# Mutating a minibinder against the phosphohistidine phosphatase SixA

The binder covers a surface of SixA, a phosphohistidine phosphatase from a Chloroflexota bacterium, made up of an exposed strand edge, a glutamine-rich helix and a nearby pair of arginines. An 80-residue minibinder, it lays one of its own strands along that edge and a loop across the helix. All structures and binding outcomes here are predicted rather than measured.

Target sequence: MMVSEVYLIRHATAEPTRIGQNDSDRNLTATGIAEATQVADCLQALGIVIDVIRCSPLARAQQTAQIIAHHYALPMTIDQRLAPGFDYSIVQNYAHSRLHRSIAFVAHQPDLAWIVWSATGVQHEFACAGIVRLEPATPRWRLAFALAPYTQERIVAGQNDPWTEVTRLGEPLDG

Starting binder: MSFLTVFVLKKVKYQLVVLLDDDSLAIFMGSTKEEVMEKGRKHYGDINLPHKVYSREELEKAIEESGDDLEEFIKELKKN

Each mutant is made from the working design, the best so far, and judged against it. Mutated residues always belong to the binder.

## 1. Ile27

Consider lysine in place of Ile27, a strand residue that pairs its backbone with target Met76 and packs against both Met76 and Ile78. The mutation is predicted to hurt binding severely. Lys27 keeps the pairing and the Ile78 contact and hydrogen-bonds to target Gln62, but no longer packs on Met76, while binder Thr5 loses its hold on Gln62. A charge probably suits this nonpolar patch poorly.

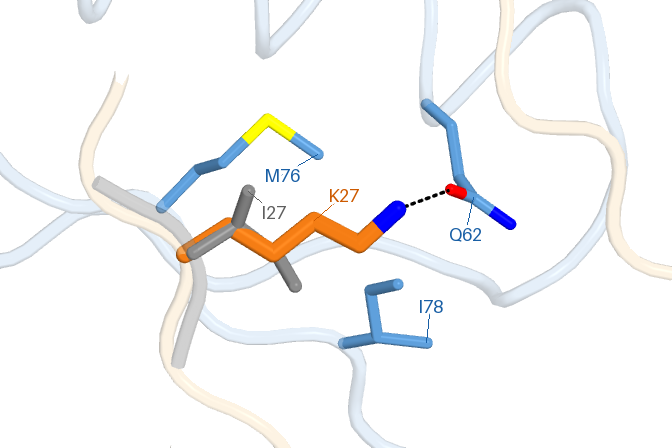
Lysine in place of Ile27 near target Gln62, Met76 and Ile78, with the old side chain gray, the new one orange and target residues blue. Each close-up shows one of several predicted models, with close polar atoms joined by dashes; the discussion ignores those that don't recur across predictions.

## 2. Val8 and Leu25

Isoleucine in place of Val8 accompanies valine in place of Leu25. Val8 lies against target Gln63, Gln66 and Ile67, with a backbone hydrogen bond to Gln66; Leu25 pairs with target Ile78. The predicted effect on binding is an improvement, and this mutant becomes the working design.

Both backbone interactions persist. Ile8 packs on Gln63 and Ile67, and binder Phe7 now reaches target Gln66 and Met76, although binder Ile27 leaves Ile78. Isoleucine may fit the helix better, and valine favors strands, but neither can be credited alone.

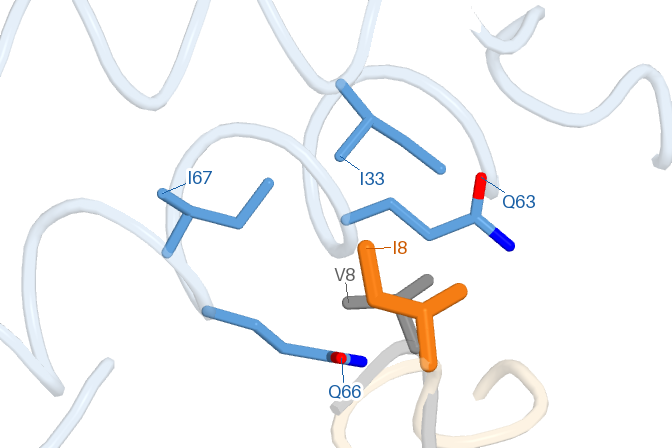
Isoleucine in place of Val8, with target Ile33, Gln63, Gln66 and Ile67.

## 3. Ala26

Tyrosine in place of Ala26 enlarges a strand residue that only grazes target Pro75, Met76 and Thr77. Versus the working design, the mutant is predicted to bind far worse. It cannot be placed reliably on the target, perhaps because the paired strands leave no room for a ring.

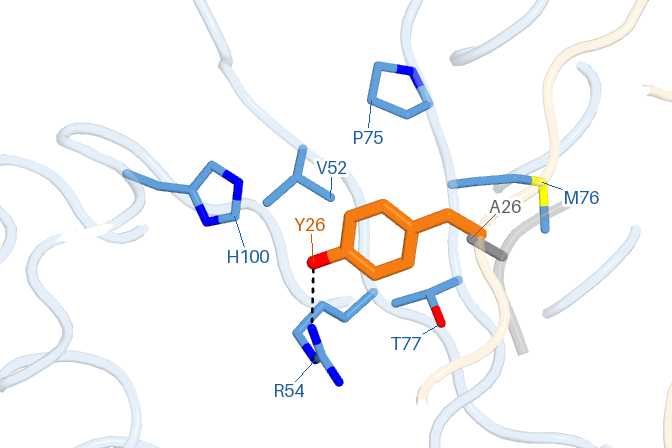
Tyrosine in place of Ala26, with target Pro75, Met76 and Thr77.

## 4. Leu70

Leu70, on a binder helix, rests against target Gln80. Were the binder to take on glutamate in its place, the expected result would be a large loss of binding. No dependable pose emerges. The charge may disrupt this contact or the binder's own packing.

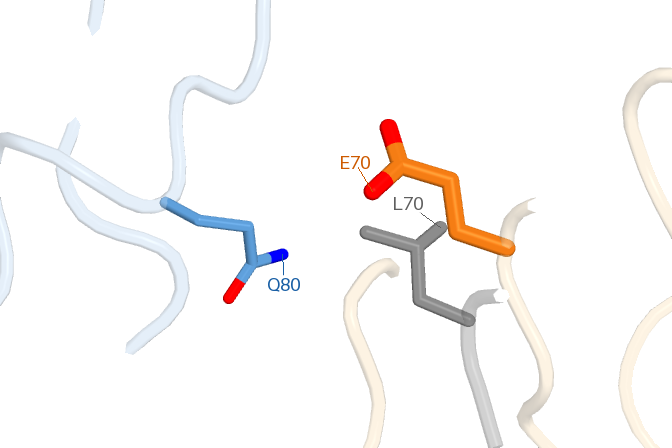
Glutamate in place of Leu70, with target Gln80.

## 5. Thr5 and Leu20

Thr5 packs against target Ala59 and Gln62, with a backbone hydrogen bond to the latter, while Leu20 brushes target Arg54 and Thr77. Introducing histidine in place of Thr5 and tryptophan in place of Leu20 decreases predicted affinity. His5 retains the threonine's contacts and Trp20 hardly meets the target, but binder Ile8 loses its bond to target Gln66 and its packing on Ile67. Either larger side chain could be unsettling the loop.

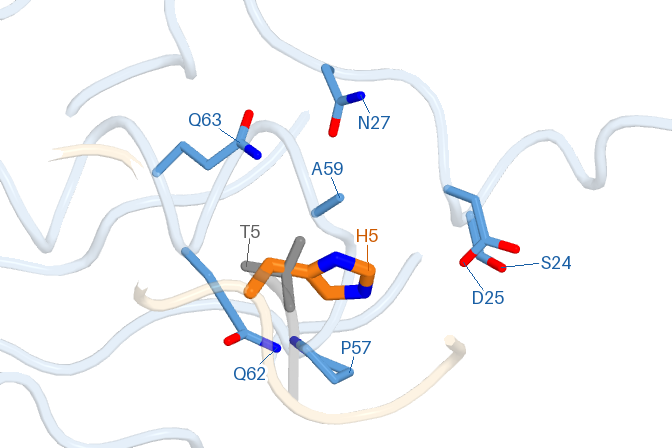
Histidine in place of Thr5, with target Ala59, Gln62 and Gln63.

## 6. Ile8 and Met29

This mutant has valine in place of Ile8, which lies on target Gln63 and Ile67 and bonds to Gln66, and leucine in place of Met29, which packs on Gln66. We would expect binding much weaker than the working design's. Leu29 still meets Gln66, but Val8 now only skims it, and binder Asp22 loses its bond to target Tyr94. This is consistent with isoleucine anchoring the loop better, though Leu29 may share the responsibility.

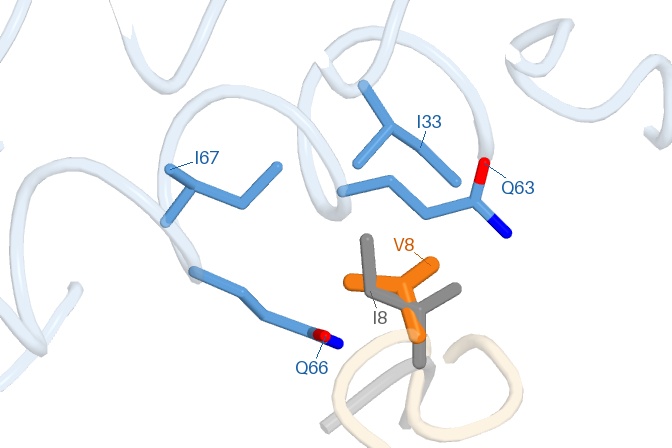
Valine in place of Ile8, with target Gln63, Gln66 and Ile67.

## 7. Ser24

Consider next tyrosine in place of Ser24, a strand residue hydrogen-bonded to target Arg54. The mutation is predicted to hurt binding greatly, and the complex has no trustworthy arrangement. Serine probably fits because it offers a hydroxyl close to the backbone; tyrosine holds its own at the far end of a bulky ring.

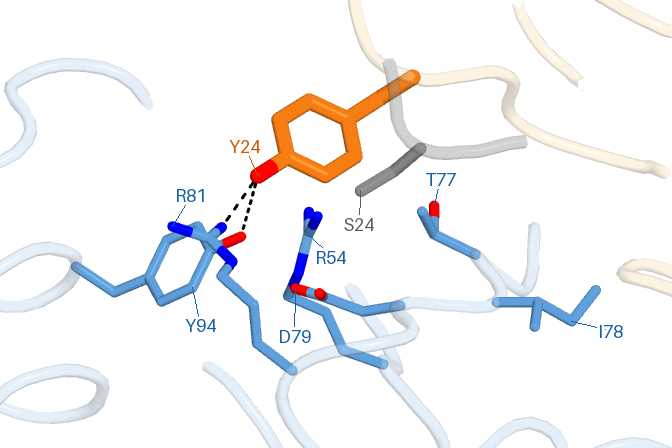
Tyrosine in place of Ser24, with target Arg54, Asp79 and Arg81.

## 8. His43

Tryptophan in place of His43 alters a helix residue that sits against target Pro75. Judged against the working design, the computed effect is a reduction in binding. Trp43 touches target Leu74 as well as Pro75, yet binder Phe7 parts from target Gln66 and Met76. The larger ring may shift how the whole binder sits.

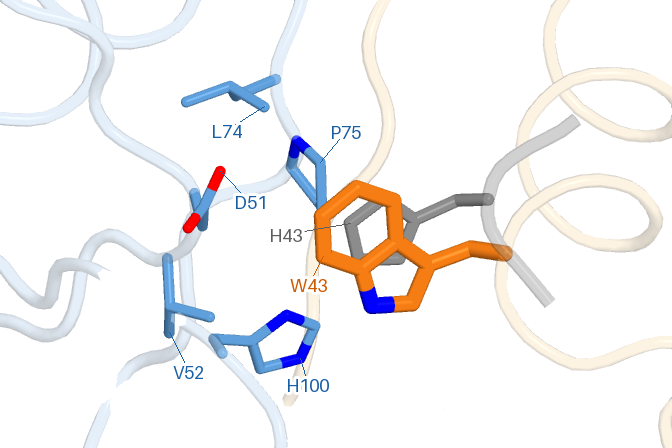
Tryptophan in place of His43, with target Leu74 and Pro75.

## 9. Leu9

Lysine in place of Leu9 puts a charge where the loop packs against target His70. Versus the working design, this mutant is modelled to bind worse. Lys9 finds no lasting partner, and neighboring Ile8 loses its packing on target Gln63 and its bond to Gln66. Leucine's nonpolar contact with the histidine ring probably helps hold this stretch down.

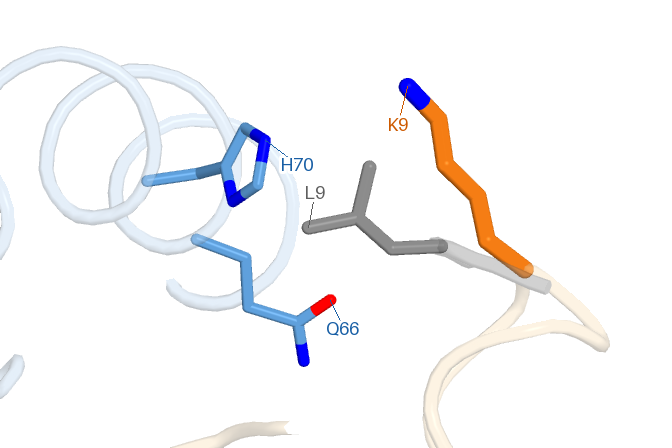
Lysine in place of Leu9, with target Gln66 and His70.

## 10. Asp22

Asp22 forms salt bridges with target Arg54 and Arg81 and hydrogen-bonds to Tyr94, despite the like charge of target Asp79 nearby. With tyrosine in its place, the predicted result would be a large loss of binding. Tyr22 merely leans on Arg81. A neutral ring cannot replace the charge pairing, which apparently outweighs any repulsion from Asp79.

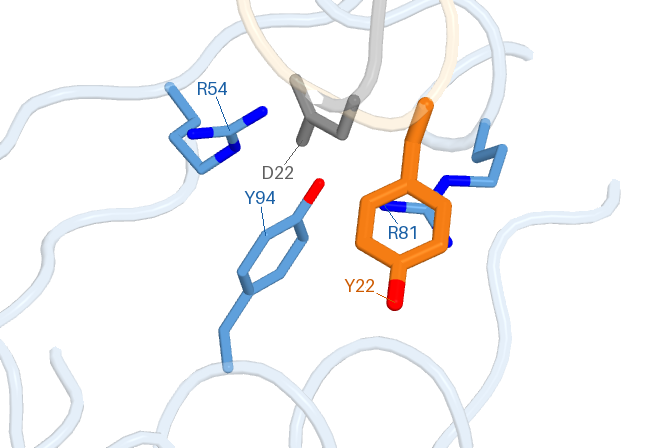
Tyrosine in place of Asp22, with target Arg54, Arg81 and Tyr94.

## 11. Phe7 and Ile8

Phe7 packs on target Gln66 and Met76; Ile8 lies on Gln63 and Ile67 and bonds to Gln66. Introducing tyrosine in place of Phe7 and phenylalanine in place of Ile8 lowers predicted affinity. Tyr7 makes no stable contact, while Phe8 keeps the packing and adds target Ile33 but lacks the backbone bond. The extra bulk may lift the loop, though the two mutations cannot be separated.

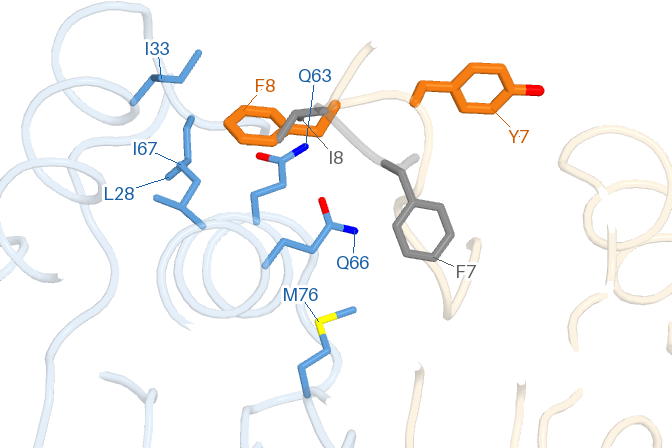
Tyrosine in place of Phe7 and phenylalanine in place of Ile8, with target Ile33, Gln63, Gln66, Ile67 and Met76.

## 12. Leu4 and Asp22

Here lysine in place of Leu4, which packs on target Ile78, joins tyrosine in place of Asp22, the partner of target Arg54, Arg81 and Tyr94. Expected binding is far weaker than the working design's. The binder shifts, Lys4 settles on nothing, and Tyr22 again only rests on Arg81. Binder Phe3 and Thr5 lose their backbone bonds to target Gln62. Since Tyr22 alone carries a large predicted penalty, the lysine's share is uncertain.

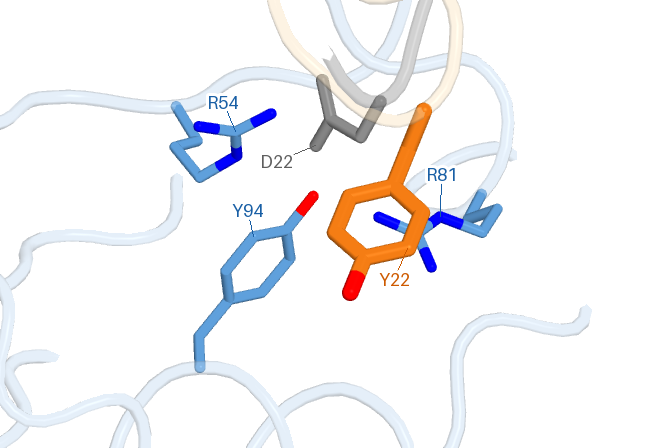
Tyrosine in place of Asp22, with target Arg54, Arg81 and Tyr94.

## 13. Phe7 and Leu70

Take alanine in place of Phe7, which contacts target Gln66 and Met76, together with proline in place of Leu70, which contacts target Gln80. The pair is predicted to hurt binding. Ala7 scarcely reaches Gln66 and Pro70 loses Gln80, although binder Thr5 gains hydrogen bonds to target Gln62 and Gln66. Proline, lacking a backbone amide hydrogen, may also distort its helix.

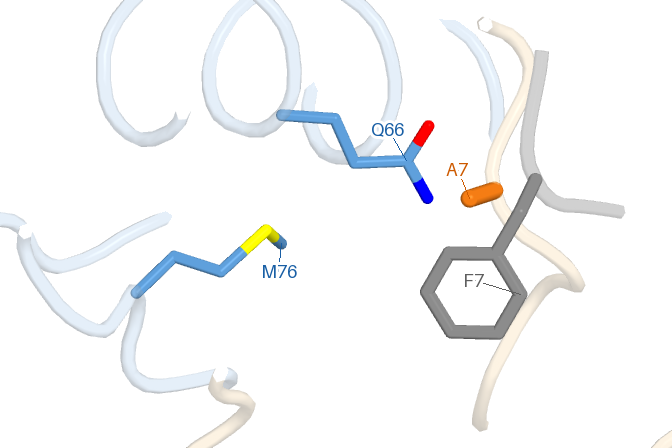
Alanine in place of Phe7, with target Gln66 and Met76.

## 14. Phe7

Alanine in place of Phe7, now alone, removes the ring lying on target Gln66 and Met76. The predicted effect on binding is roughly neutral, and the working design stands. Ala7 makes little contact, but binder Leu9 gains target Ile67 and binder Lys11 gains His70, perhaps compensating. The ring thus seems dispensable, which points to Pro70 as the liability in the preceding mutant.

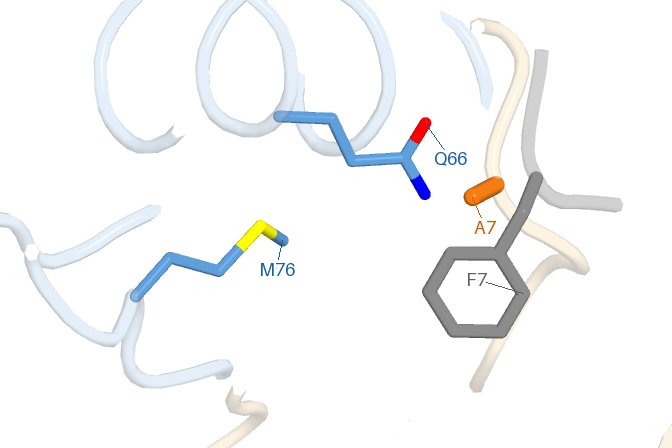
Alanine in place of Phe7, with target Gln66 and Met76.

## 15. Met1

Serine in place of Met1 changes the binder's first residue, whose backbone hydrogen-bonds to target Asp25 in the working design. The mutant is predicted to bind better and is carried forward. Ser1 only brushes Asp25, and binder Leu4 loses its packing on target Ile78, so the contacts do not explain the gain. A small polar residue may simply suit the end of the chain.

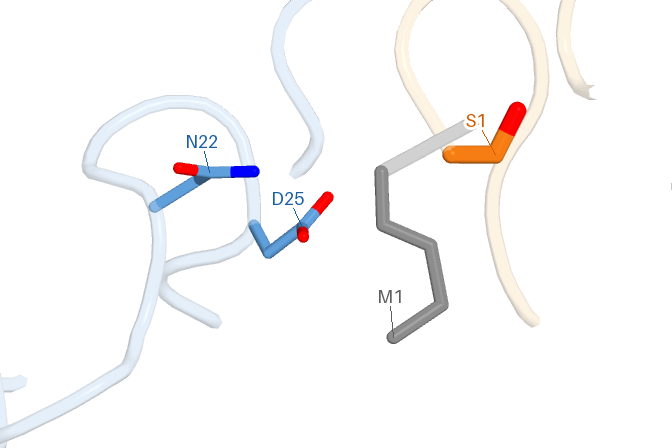
Serine in place of Met1, with target Asn22 and Asp25.

## 16. Leu4

Leu4 now lies only lightly against target Gln62 and Ile78. Were serine to take its place, the modelled result would be a loss of binding. Ser4 grazes target Asp25, Pro57 and Gln62, while binder Thr5 and Ile8 lose their backbone bonds to target Gln62 and Gln66, respectively. Leucine's nonpolar bulk may position the loop even with little direct contact.

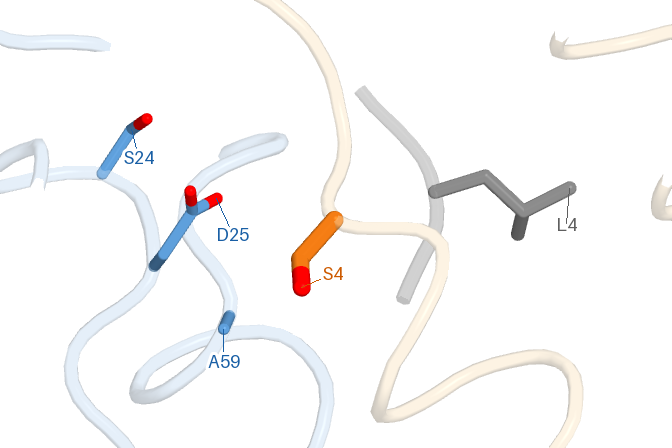
Serine in place of Leu4, with target Ser24, Asp25 and Ala59, the old binder laid onto the new pose.

## 17. Val25 and Met29

Val25 pairs with target Ile78, and Met29 packs on target Gln66. Introducing isoleucine in place of each decreases predicted affinity. Ile25 preserves the pairing, whereas Ile29 no longer holds Gln66. The shorter, branched side chain may lack methionine's reach, but a cost from Ile25 cannot be excluded.

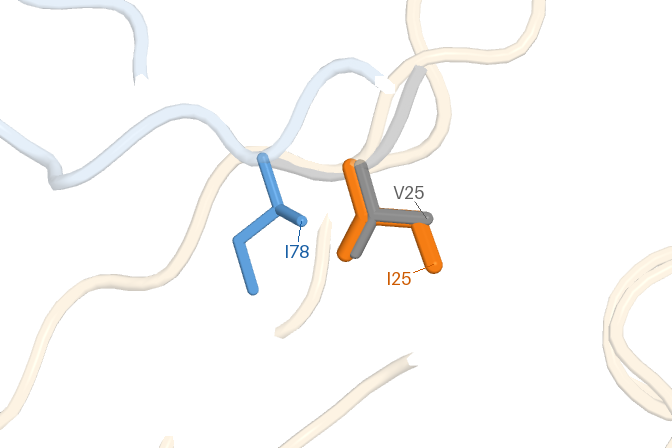
Isoleucine in place of Val25, with target Ile78.

## 18. Phe7

Isoleucine in place of Phe7 exchanges a ring, at this stage packed on target Gln66, for a branched aliphatic group. We would expect binding stronger than the working design's, and the mutation is kept. Ile7 retains Gln66, which binder Leu9 now also contacts. Since alanine here is about neutral, isoleucine may offer a useful middle size, preserving contact while letting the loop settle.

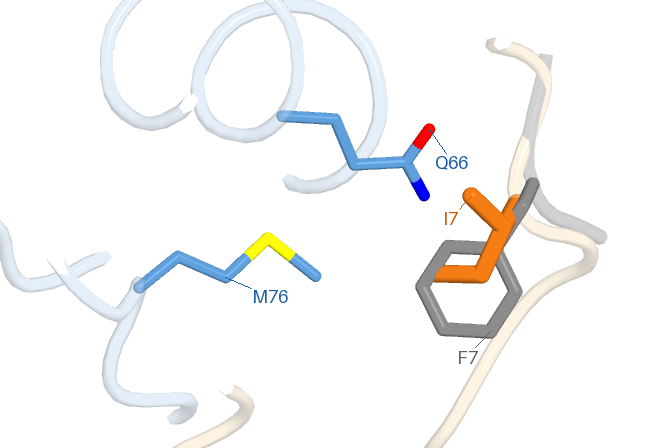
Isoleucine in place of Phe7, with target Gln66 and Met76.

## The resulting design and the target's preferences

The best design carries Ser1, Ile7, Ile8 and Val25. It is predicted to bind far better than the starting binder, with a confidently modelled interface.

Final binder: SSFLTVIILKKVKYQLVVLLDDDSVAIFMGSTKEEVMEKGRKHYGDINLPHKVYSREELEKAIEESGDDLEEFIKELKKN

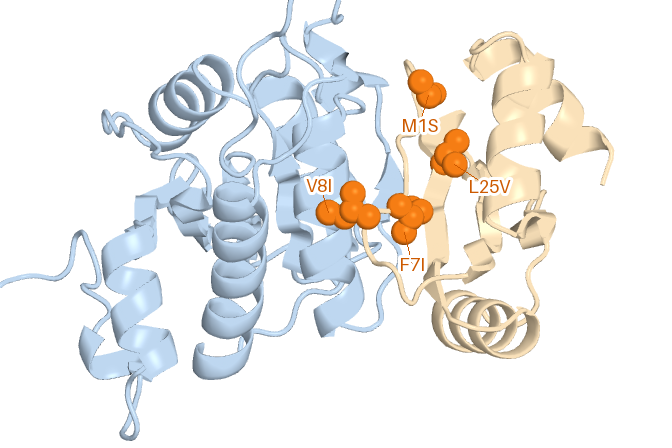
The final complex, with the target pale blue, the binder pale orange and side chains that differ from the start as orange spheres.

The predictions favor a binder strand that pairs with target Met76 and Ile78 through Ile27 and Val25, with a nonpolar side chain at 27 and a small one at 26. Nearby, they favor a carboxylate at binder position 22 for target Arg54, Arg81 and Tyr94, and a small hydrogen-bonding residue at 24.

Along the target helix, the favored loop makes backbone hydrogen bonds to Gln62 and Gln66 and carries aliphatic side chains: leucine at 4 and 9 and isoleucine at 7 and 8, with serine at the chain's start. Binder Thr5, Met29 and Val25 are best retained, though replacements were tested only in pairs. Binder His43 and Leu70 supply outlying contacts with target Pro75 and Gln80.

The predictions disfavor charges at binder positions 9, 27 and 70, proline at 70, serine at 4, and large rings at 22, 24, 26 and 43. Extra contact from a bigger side chain does not by itself improve predicted binding, particularly when the loop loses its backbone bonds to the target.